A minibinder for ribosomal protein bL17

The target is bL17, a protein of the large subunit of the bacterial ribosome. The site is a mostly helical surface where leucines and a valine lie among charged and polar side chains, many of them basic.

Target sequence: MRHRKAGRKLNRTTSHRLMMLRNMVTSLFEHERIETTEAKAKELRSLAERLVTLGKRGDLHARRQALKVINSKKVVQKLFNEIAPRFAKKNGGYTHILKTRTRPGDGSALAIVELIPAEGEEKRVGEKPTKKKKGAKGGS

The starting binder, 65 residues in three helices: QSEEELEEELLAELAEEYEKVIASKSKKLMKKMRKKFKKAKKKYPDSPNITLLIMMFEYKVAELQ

Modelled complex:
């Protein structure tokens, strides 16, 4: 018996995994929340945090680098114009991984990855029901 | 020679090697790895996958400080 080679068909596995990571980070920035396995969530965090850092730099080089990775020009614009400014005063920690549960079928540990909202607590407990828009820096 | 196959082989090598380098926590090996990434980026400047690997590597290097 000759021993068999392993991994010879793995040449495309790396490209496929990285393509999936690019799609996941694009979805994360578009929807600000994504569900995946815990293992993928940790890889996604590494990429997402780096991309937010590029967005905070905001220069042309950073934007070009982001466009190579994120498949959507619209999402890159959101990253640079909306998401990154949210974290201007924060140094790292732009995402949160929430372990949820184990998938019953295959036992995978699931997690939600979210972008940390800025000062996202928009409602204060109080007697004033605020329908008014306060334009500190929001909106139109 | 197939450029697609050569790029994929380099990508797989870089992906495997950078994880070992990060696990070693050796600043010396990280510096060498960064030079390897720089050569790979020069050879394939428009590769989204090499760009992505570099981003992940630099994040992990910064995390170790």
């Amino acid at each position: 018996m000759r021993h068999r080679k392993a991994g010879r068909k793995l040449n495309r596995t790396t490209s496929h995994r990285l393509m999936m990571l690019r799609n996941m980070v694009t979805s994360l920035f578009e929807h600000e929340r994504i569900e995946t396995t815990e293992a993928k969530a940790k890889e996604l965090r590494s990429l997402a945090e780096r991309l937010v850092t590029l967005g905070k730099r905001g220069d042309l080089h950073a934007r070009r680098q982001a466009l190579k990775v994120i498949n959507s020009k619209k999402v890159v614009q959101k990253l640079f114009n909306e998401i990154a400014p949210r974290f201007a005063k924060k140094n790292g920690g732009y995402t949160h991984i929430l372990k949820t549960r184990t998938r019953p079928g295959d036992g995978s540990a699931l997690a939600i990855v979210e972008l940390i909202p800025a000062e996202g607590e928009e409602k204060r407990v109080g007697e004033k029901p605020t329908k008014k828009k306060k334009g500190a820096k929001g909106g139109s | 020679q197939s450029e697609e196959e050569l790029e994929e082989e380099l990508l797989a090598e870089l992906a495997e090697e950078y994880e070992k380098v990060i696990a070693s926590k050796s600043k010396k090996l990280m510096k060498k790895m960064r030079k390897k990434f720089k050569k790979a980026k020069k050879k394939y400047p428009d590769s989204p996958n090499i760009t992505l690997l570099i981003m992940m590597f630099e994040y992990k290097v910064a995390e170790l400080q």

All structures here are computer models, and every effect on binding is predicted from them rather than measured. Each mutant is made from and compared with the reference, the best design so far. Mutations are always in the binder.

The first mutant combines p.Glu4Trp, p.Asp46Thr and p.Pro48Leu. Glu4 has no lasting partner, loop residue Asp46 grazes target Lys68, and Pro48, in helix 3, rests on target Arg22. Given these mutations, the binder is predicted to bind far worse. No reliable pose emerges, so the contacts cannot say why.

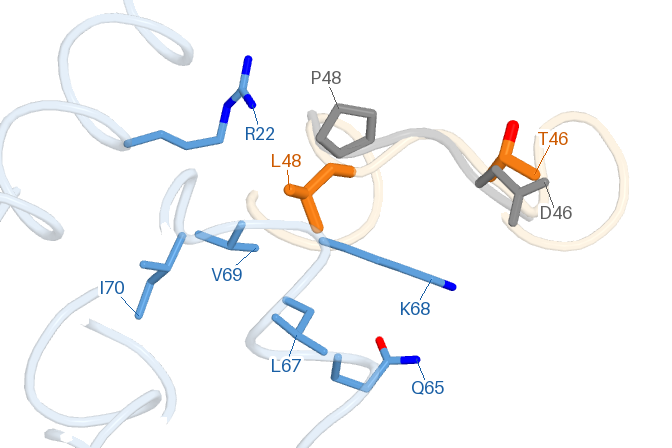
The p.Pro48Leu and p.Asp46Thr mutations overlaid on the reference pose near target Arg22 and Lys68, with old side chains gray, new ones orange and target residues blue. Only one of the repeated predictions is pictured each time, with dashes for its possible hydrogen bonds; the description keeps to bonds found in a majority of the models.

Next come p.Lys41Thr, p.Asp46Pro and p.Met55Glu. Lys41, in helix 2, hydrogen-bonds to target Gln65, while Met55, in helix 3, nestles among target Leu47, Arg50, Leu51, Leu54, Gln65 and Val69. Predicted recognition is poorer. Glu55 forms a salt bridge with target Arg50 and a hydrogen bond with target Gln65, but Thr41 and Pro46 hold nothing. The polar links probably cannot repay the lost hydrophobic packing.

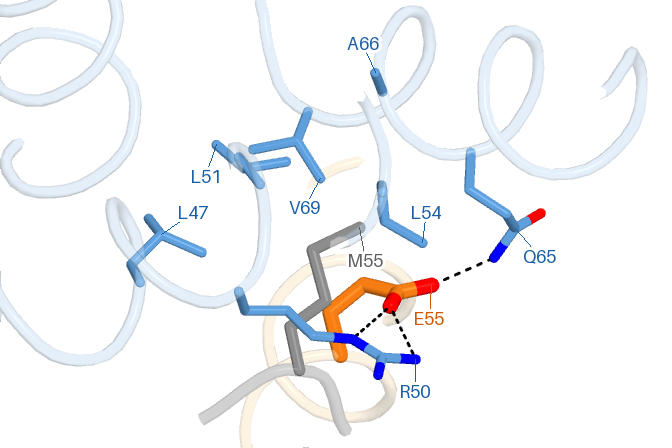
The p.Met55Glu mutation among target Leu47, Arg50, Leu54 and Gln65.

With p.Ser47Asn, p.Met55Leu and p.Tyr59Phe, we change a free loop serine, that same methionine, and a helix 3 tyrosine lying against target Ser46 and Glu49. Predicted affinity stays about the same, and the reference stands. The binder shifts: Leu55 keeps only target Leu54, Phe59 meets target Arg50 and Leu54, and binder Glu63 pairs with that arginine. Gains may offset losses.

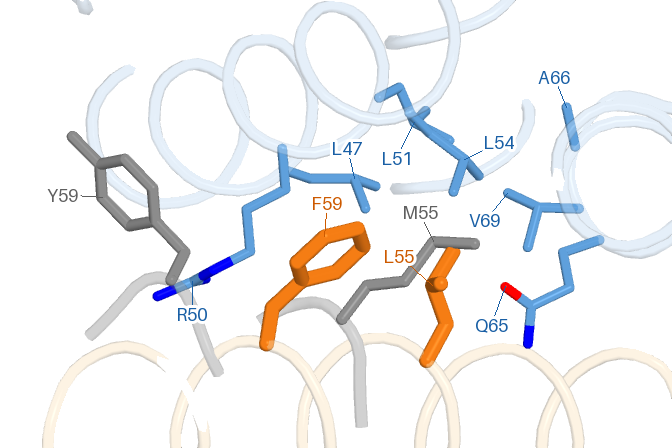
The p.Met55Leu and p.Tyr59Phe mutations near target Arg50 and Leu54.

Now take p.Glu4Asp, p.Lys41Leu and p.Met55Arg, replacing the free glutamate, the lysine bonded to target Gln65 and the methionine in the target's leucine patch. This binder is expected to bind far worse. It has no dependable placement, plausibly because arginine suits neither the leucines nor the positive charge of target Arg50.

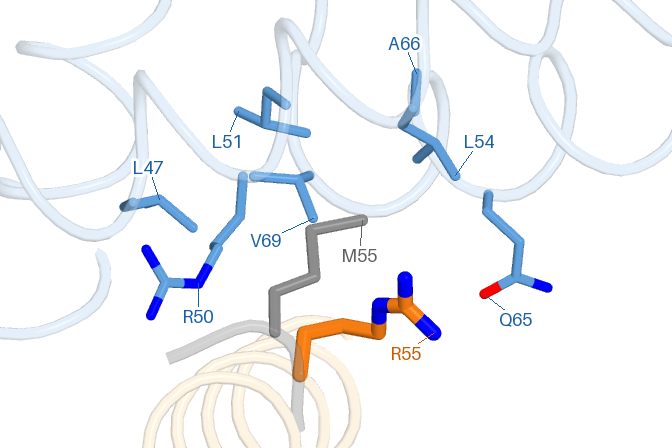
The p.Met55Arg mutation among target Leu47, Arg50 and Leu54.

Another mutant carries p.Leu11Met, p.Leu53Arg and p.Tyr59Phe. Leu11, in helix 1, touches target Ser15, Leu53 meets target Leu18, and Tyr59 lies on target Ser46 and Glu49. Modelled recognition is much poorer, with no clear pose. Since Phe59 was tolerated earlier, suspicion falls on the others, particularly the charge replacing a hydrophobic contact at position 53.

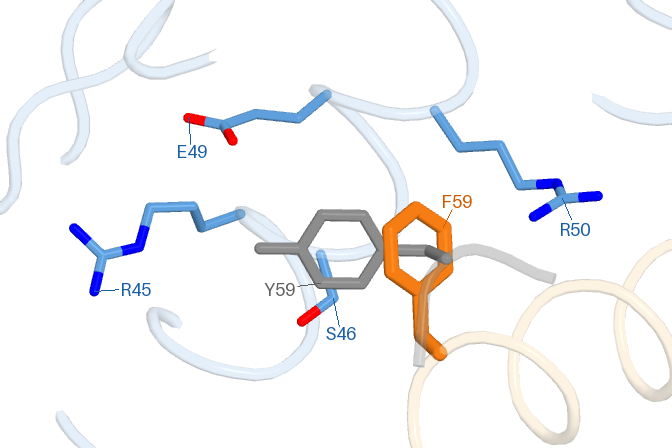
The p.Tyr59Phe mutation beside target Ser46 and Glu49.

Consider p.Glu8Asp, p.Pro45Asn and p.Leu52Tyr. Glu8, in helix 1, leans on target Arg12 and hydrogen-bonds to the backbone of target Ser15. The Pro45 backbone bonds to target Lys68, and Leu52 sits between target Leu18, Arg22, Leu47 and Val69. Predicted affinity drops sharply, and the pose is uncertain. Tyrosine may be too bulky for that enclosed spot, and aspartate may fall short of its partner.

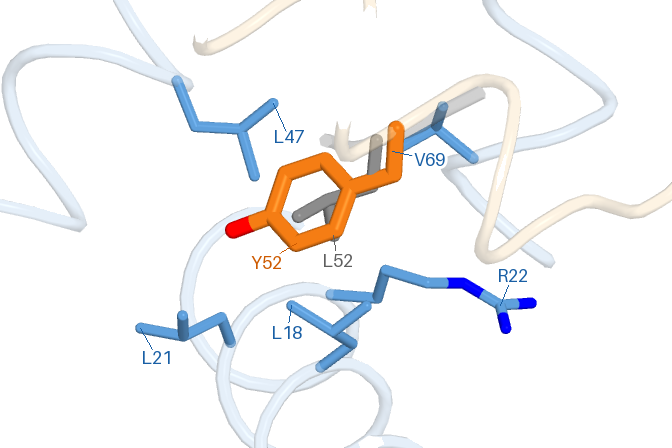
The p.Leu52Tyr mutation among target Leu18, Arg22, Leu47 and Val69.

The set p.Glu8Arg, p.Asp46Glu and p.Met55Ser alters residues that meet target Arg12 and Ser15, Lys68, and the leucine patch, respectively. The binder is expected to bind far worse, and it finds no convincing pose. Serine is probably too small and polar for the patch, while Arg8 could repel target Arg12.

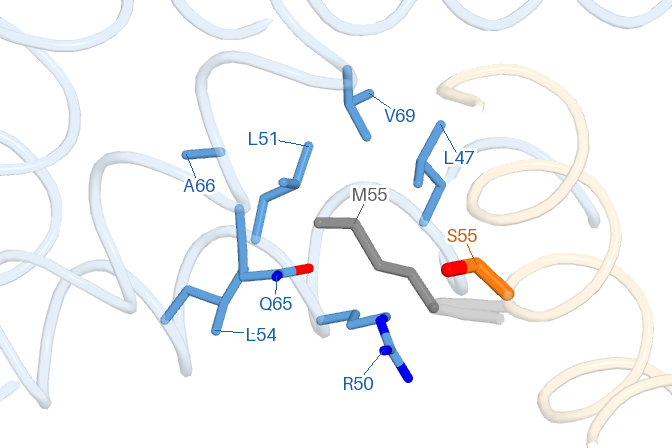
The p.Met55Ser mutation facing target Leu47, Leu51 and Leu54.

Next, p.Glu8Arg comes with p.Ala12Val and p.Leu53Ala. Glu8 lies by target Arg12 and Ser15, Ala12 brushes target Thr14, and Leu53 contacts target Leu18. Computed recognition is far poorer. Without a trustworthy pose, charge repulsion and a lost leucine contact are only candidate explanations.

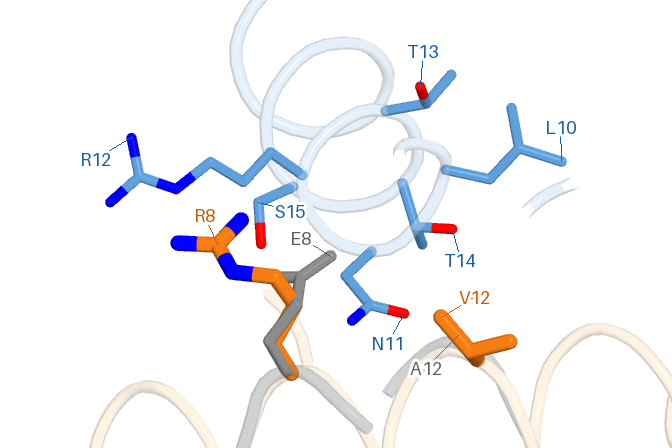
The p.Glu8Arg and p.Ala12Val mutations overlaid on the reference pose near target Arg12, Thr14 and Ser15.

In p.Glu8Val, p.Asn49Gly and p.Tyr59Arg, the same glutamate changes along with Asn49, which rests on target Leu18, and the tyrosine over target Ser46 and Glu49. Predicted affinity falls steeply, leaving no settled pose. Valine cannot supply the glutamate's hydrogen bond, and glycine may loosen helix 3.

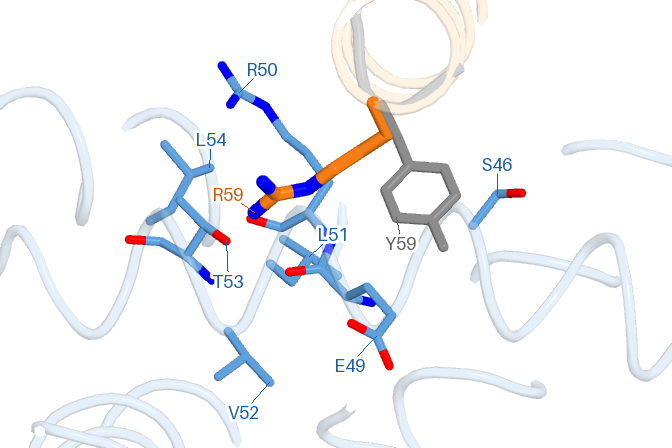
The p.Tyr59Arg mutation overlaid on the reference pose near target Ser46, Glu49 and Arg50.

Then come p.Thr51Ala, p.Leu52Ala and p.Tyr59Phe, all in helix 3. Thr51 presses on target Lys68 and Val69, Leu52 on target Leu18, Arg22, Leu47 and Val69, and Tyr59 on target Ser46 and Glu49. Given these mutations, the binder is predicted to bind far better, and it becomes the reference. Ala51 only skims the threonine's partners, Ala52 keeps all of the leucine's except Leu18, and Phe59 retains the tyrosine's. In helix 1, Glu8 gains a hydrogen bond to the backbone of target Arg12, and Ala12 meets target Asn11. Smaller side chains may let the helix seat more comfortably, though no mutation is tested alone.

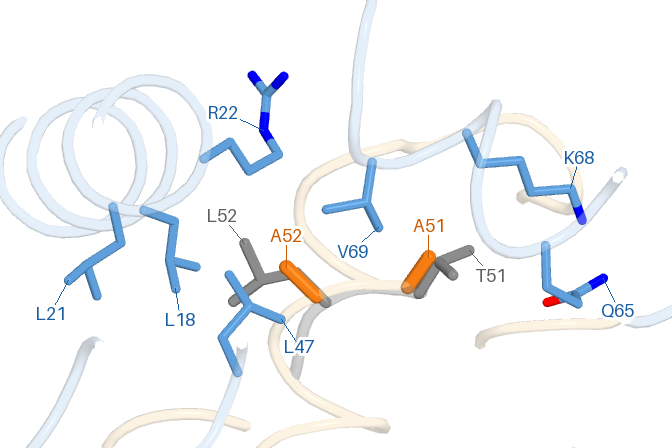
The p.Leu52Ala and p.Thr51Ala mutations near target Arg22, Leu47, Lys68 and Val69.

On this background come p.Glu5Asp, p.Glu8Thr and p.Leu53Asp. Glu5 is unengaged, Glu8 now touches target Asn11 and bonds to target Arg12 and Ser15, and Leu53 still meets target Leu18. Predicted recognition is much poorer, and placement is unreliable. Threonine probably lacks the glutamate's reach, and aspartate makes a poor neighbour for leucine.

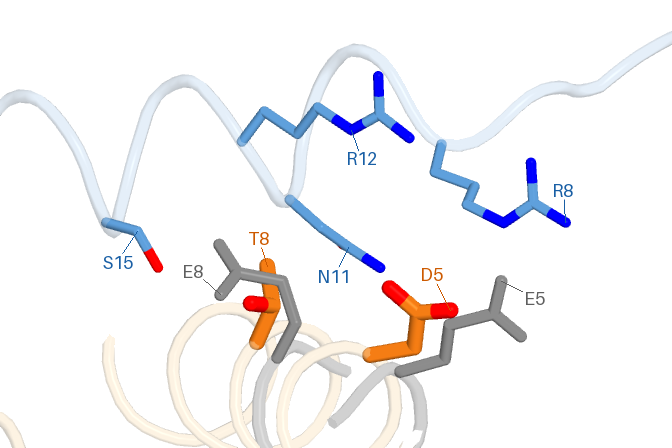
The p.Glu8Thr and p.Glu5Asp mutations overlaid on the reference pose near target Asn11, Arg12 and Ser15.

The next mutant has p.Leu11Phe, p.Pro48Ser and p.Phe59Ile. Leu11 covers target Thr14, Ser15 and Leu18, Pro48 meets target Arg22, and Phe59 lies on target Ser46 and Glu49. Predicted affinity goes down a long way. The binder moves: Phe11 loses target Thr14, Ser48 merely grazes target Arg22 and Lys68, and Ile59 contacts target Ser46, Leu47 and Arg50. Binder Ala15 and Glu19 pick up target Thr14, but Glu8 loses its packing and hydrogen bonds, which may explain much of the cost.

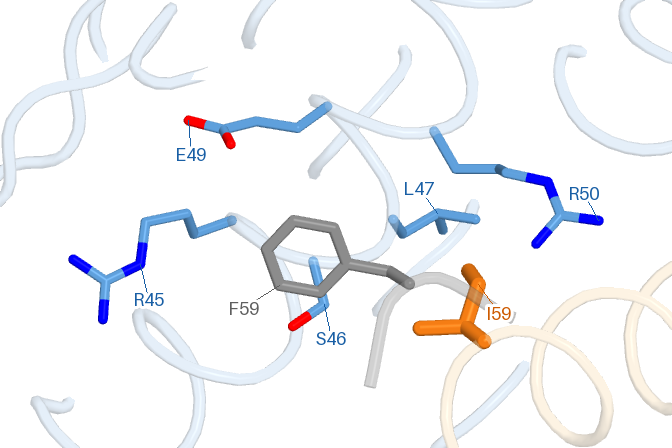
The p.Phe59Ile mutation beside target Ser46, Leu47 and Arg50.

With p.Glu8Phe, p.Met56Trp and p.Phe59Met, the hydrogen-bonding glutamate and the ring over target Ser46 and Glu49 change alongside Met56, which fits against target Leu21, Glu43, Ser46 and Leu47. The binder is expected to bind far worse. No credible pose appears, perhaps because rigid tryptophan cannot fit where flexible methionine does.

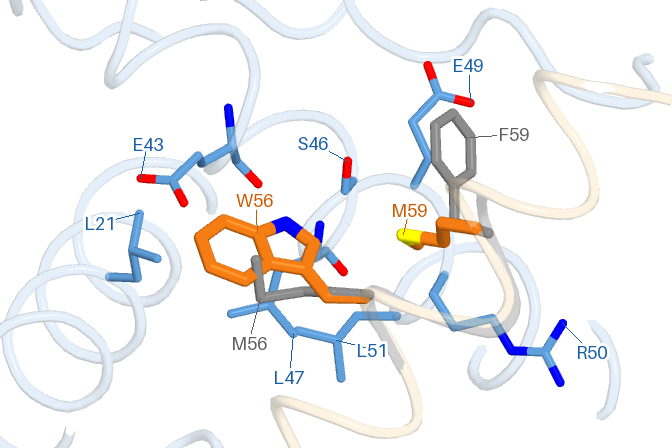
The p.Met56Trp and p.Phe59Met mutations overlaid on the reference pose near target Leu21, Ser46, Leu47 and Glu49.

A related mutant combines p.Glu5Phe, p.Glu8Ile and p.Met56Trp, replacing free Glu5, the glutamate bonded to target Arg12 and Ser15, and the methionine by target Leu21. Modelled recognition is far poorer, and the pose is unresolved. Crowding at 56 and lost hydrogen bonds at 8 are both plausible and cannot be separated.

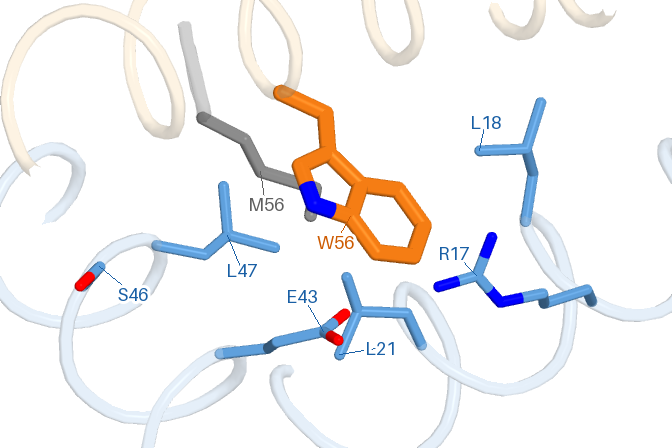
The p.Met56Trp mutation among target Leu21, Glu43, Ser46 and Leu47.

Now consider p.Glu7Gln in helix 1, with p.Lys32Arg and p.Met33Leu in helix 2. None of the old residues consistently touches the target. Predicted affinity goes up, making this the reference. The new residues also stay clear, and Glu8 even loses its contacts with target Asn11 and Arg12, so the interface does not explain the gain.

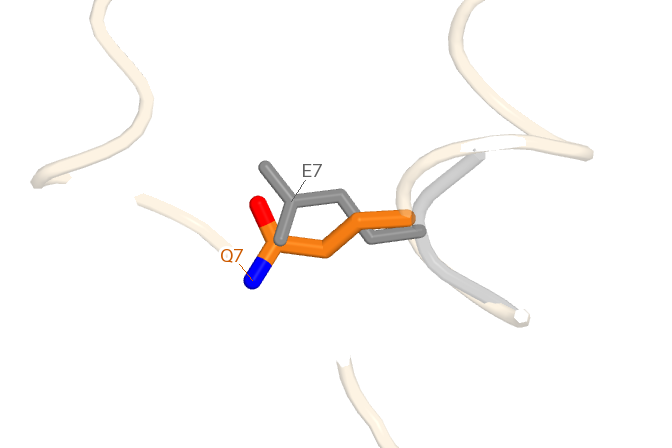
The p.Glu7Gln mutation, with no target residue near enough to draw.

Take p.Lys41Asp, p.Pro48Lys and p.Ile50Leu. Here Lys41 only brushes target Gln65, Pro48 rests on target Arg22, and Ile50 has no regular partner. Given these mutations, the binder is predicted to bind better, and they are kept. Asp41 lightly touches target Lys68, Lys48 lies along target Arg22 and Lys68, Leu50 stays clear, and Ala52 loses target Val69. A negative charge at 41 may suit this basic edge, and the long lysine may add packing despite its charge.

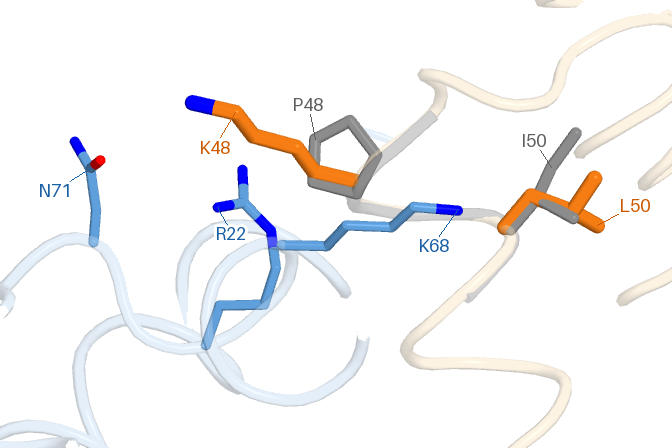
The p.Pro48Lys and p.Ile50Leu mutations near target Arg22, Lys68 and Asn71.

That mutant is the best overall, with a confidently modelled interface and far better predicted binding than the start. It carries p.Glu7Gln, p.Lys32Arg, p.Met33Leu, p.Lys41Asp, p.Pro48Lys, p.Ile50Leu, p.Thr51Ala, p.Leu52Ala and p.Tyr59Phe.

Final sequence: QSEEELQEELLAELAEEYEKVIASKSKKLMKRLRKKFKKADKKYPDSKNLAALIMMFEFKVAELQ

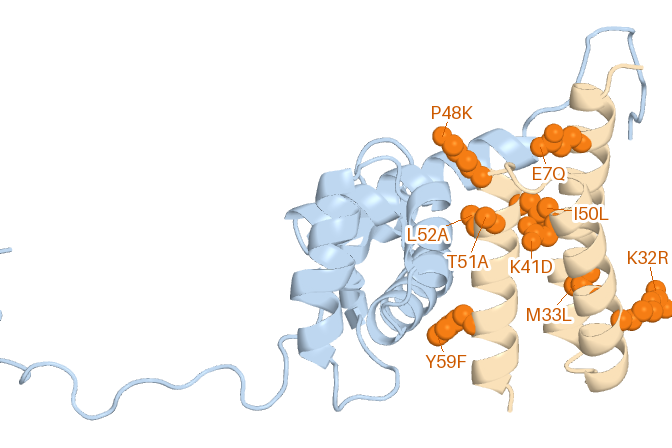
The final complex, with the target pale blue, the binder pale orange and side chains changed from the start as orange spheres.

The predictions favor an interface carried by binder helix 3, though grouped mutations make each preference an inference. Flexible hydrophobic side chains suit position 55, in the patch around target Leu47, Leu51 and Leu54, and position 56, beside target Leu21. Small residues suit 51 and 52, and an aromatic ring suits 59, over target Ser46 and Glu49. At the edges, binder Asn49 hydrogen-bonds to target Arg22 and the backbone of target Ser15 and Met19, while Asp41 and Lys48 sit by target Lys68. Helix 1 adds Glu8, bonded to target Ser15, and Leu11, against target Leu18. The predictions disfavor combinations that replace Glu8 or Leu53, put charged or small polar residues at 55, or bring bulky rings to 52 or 56.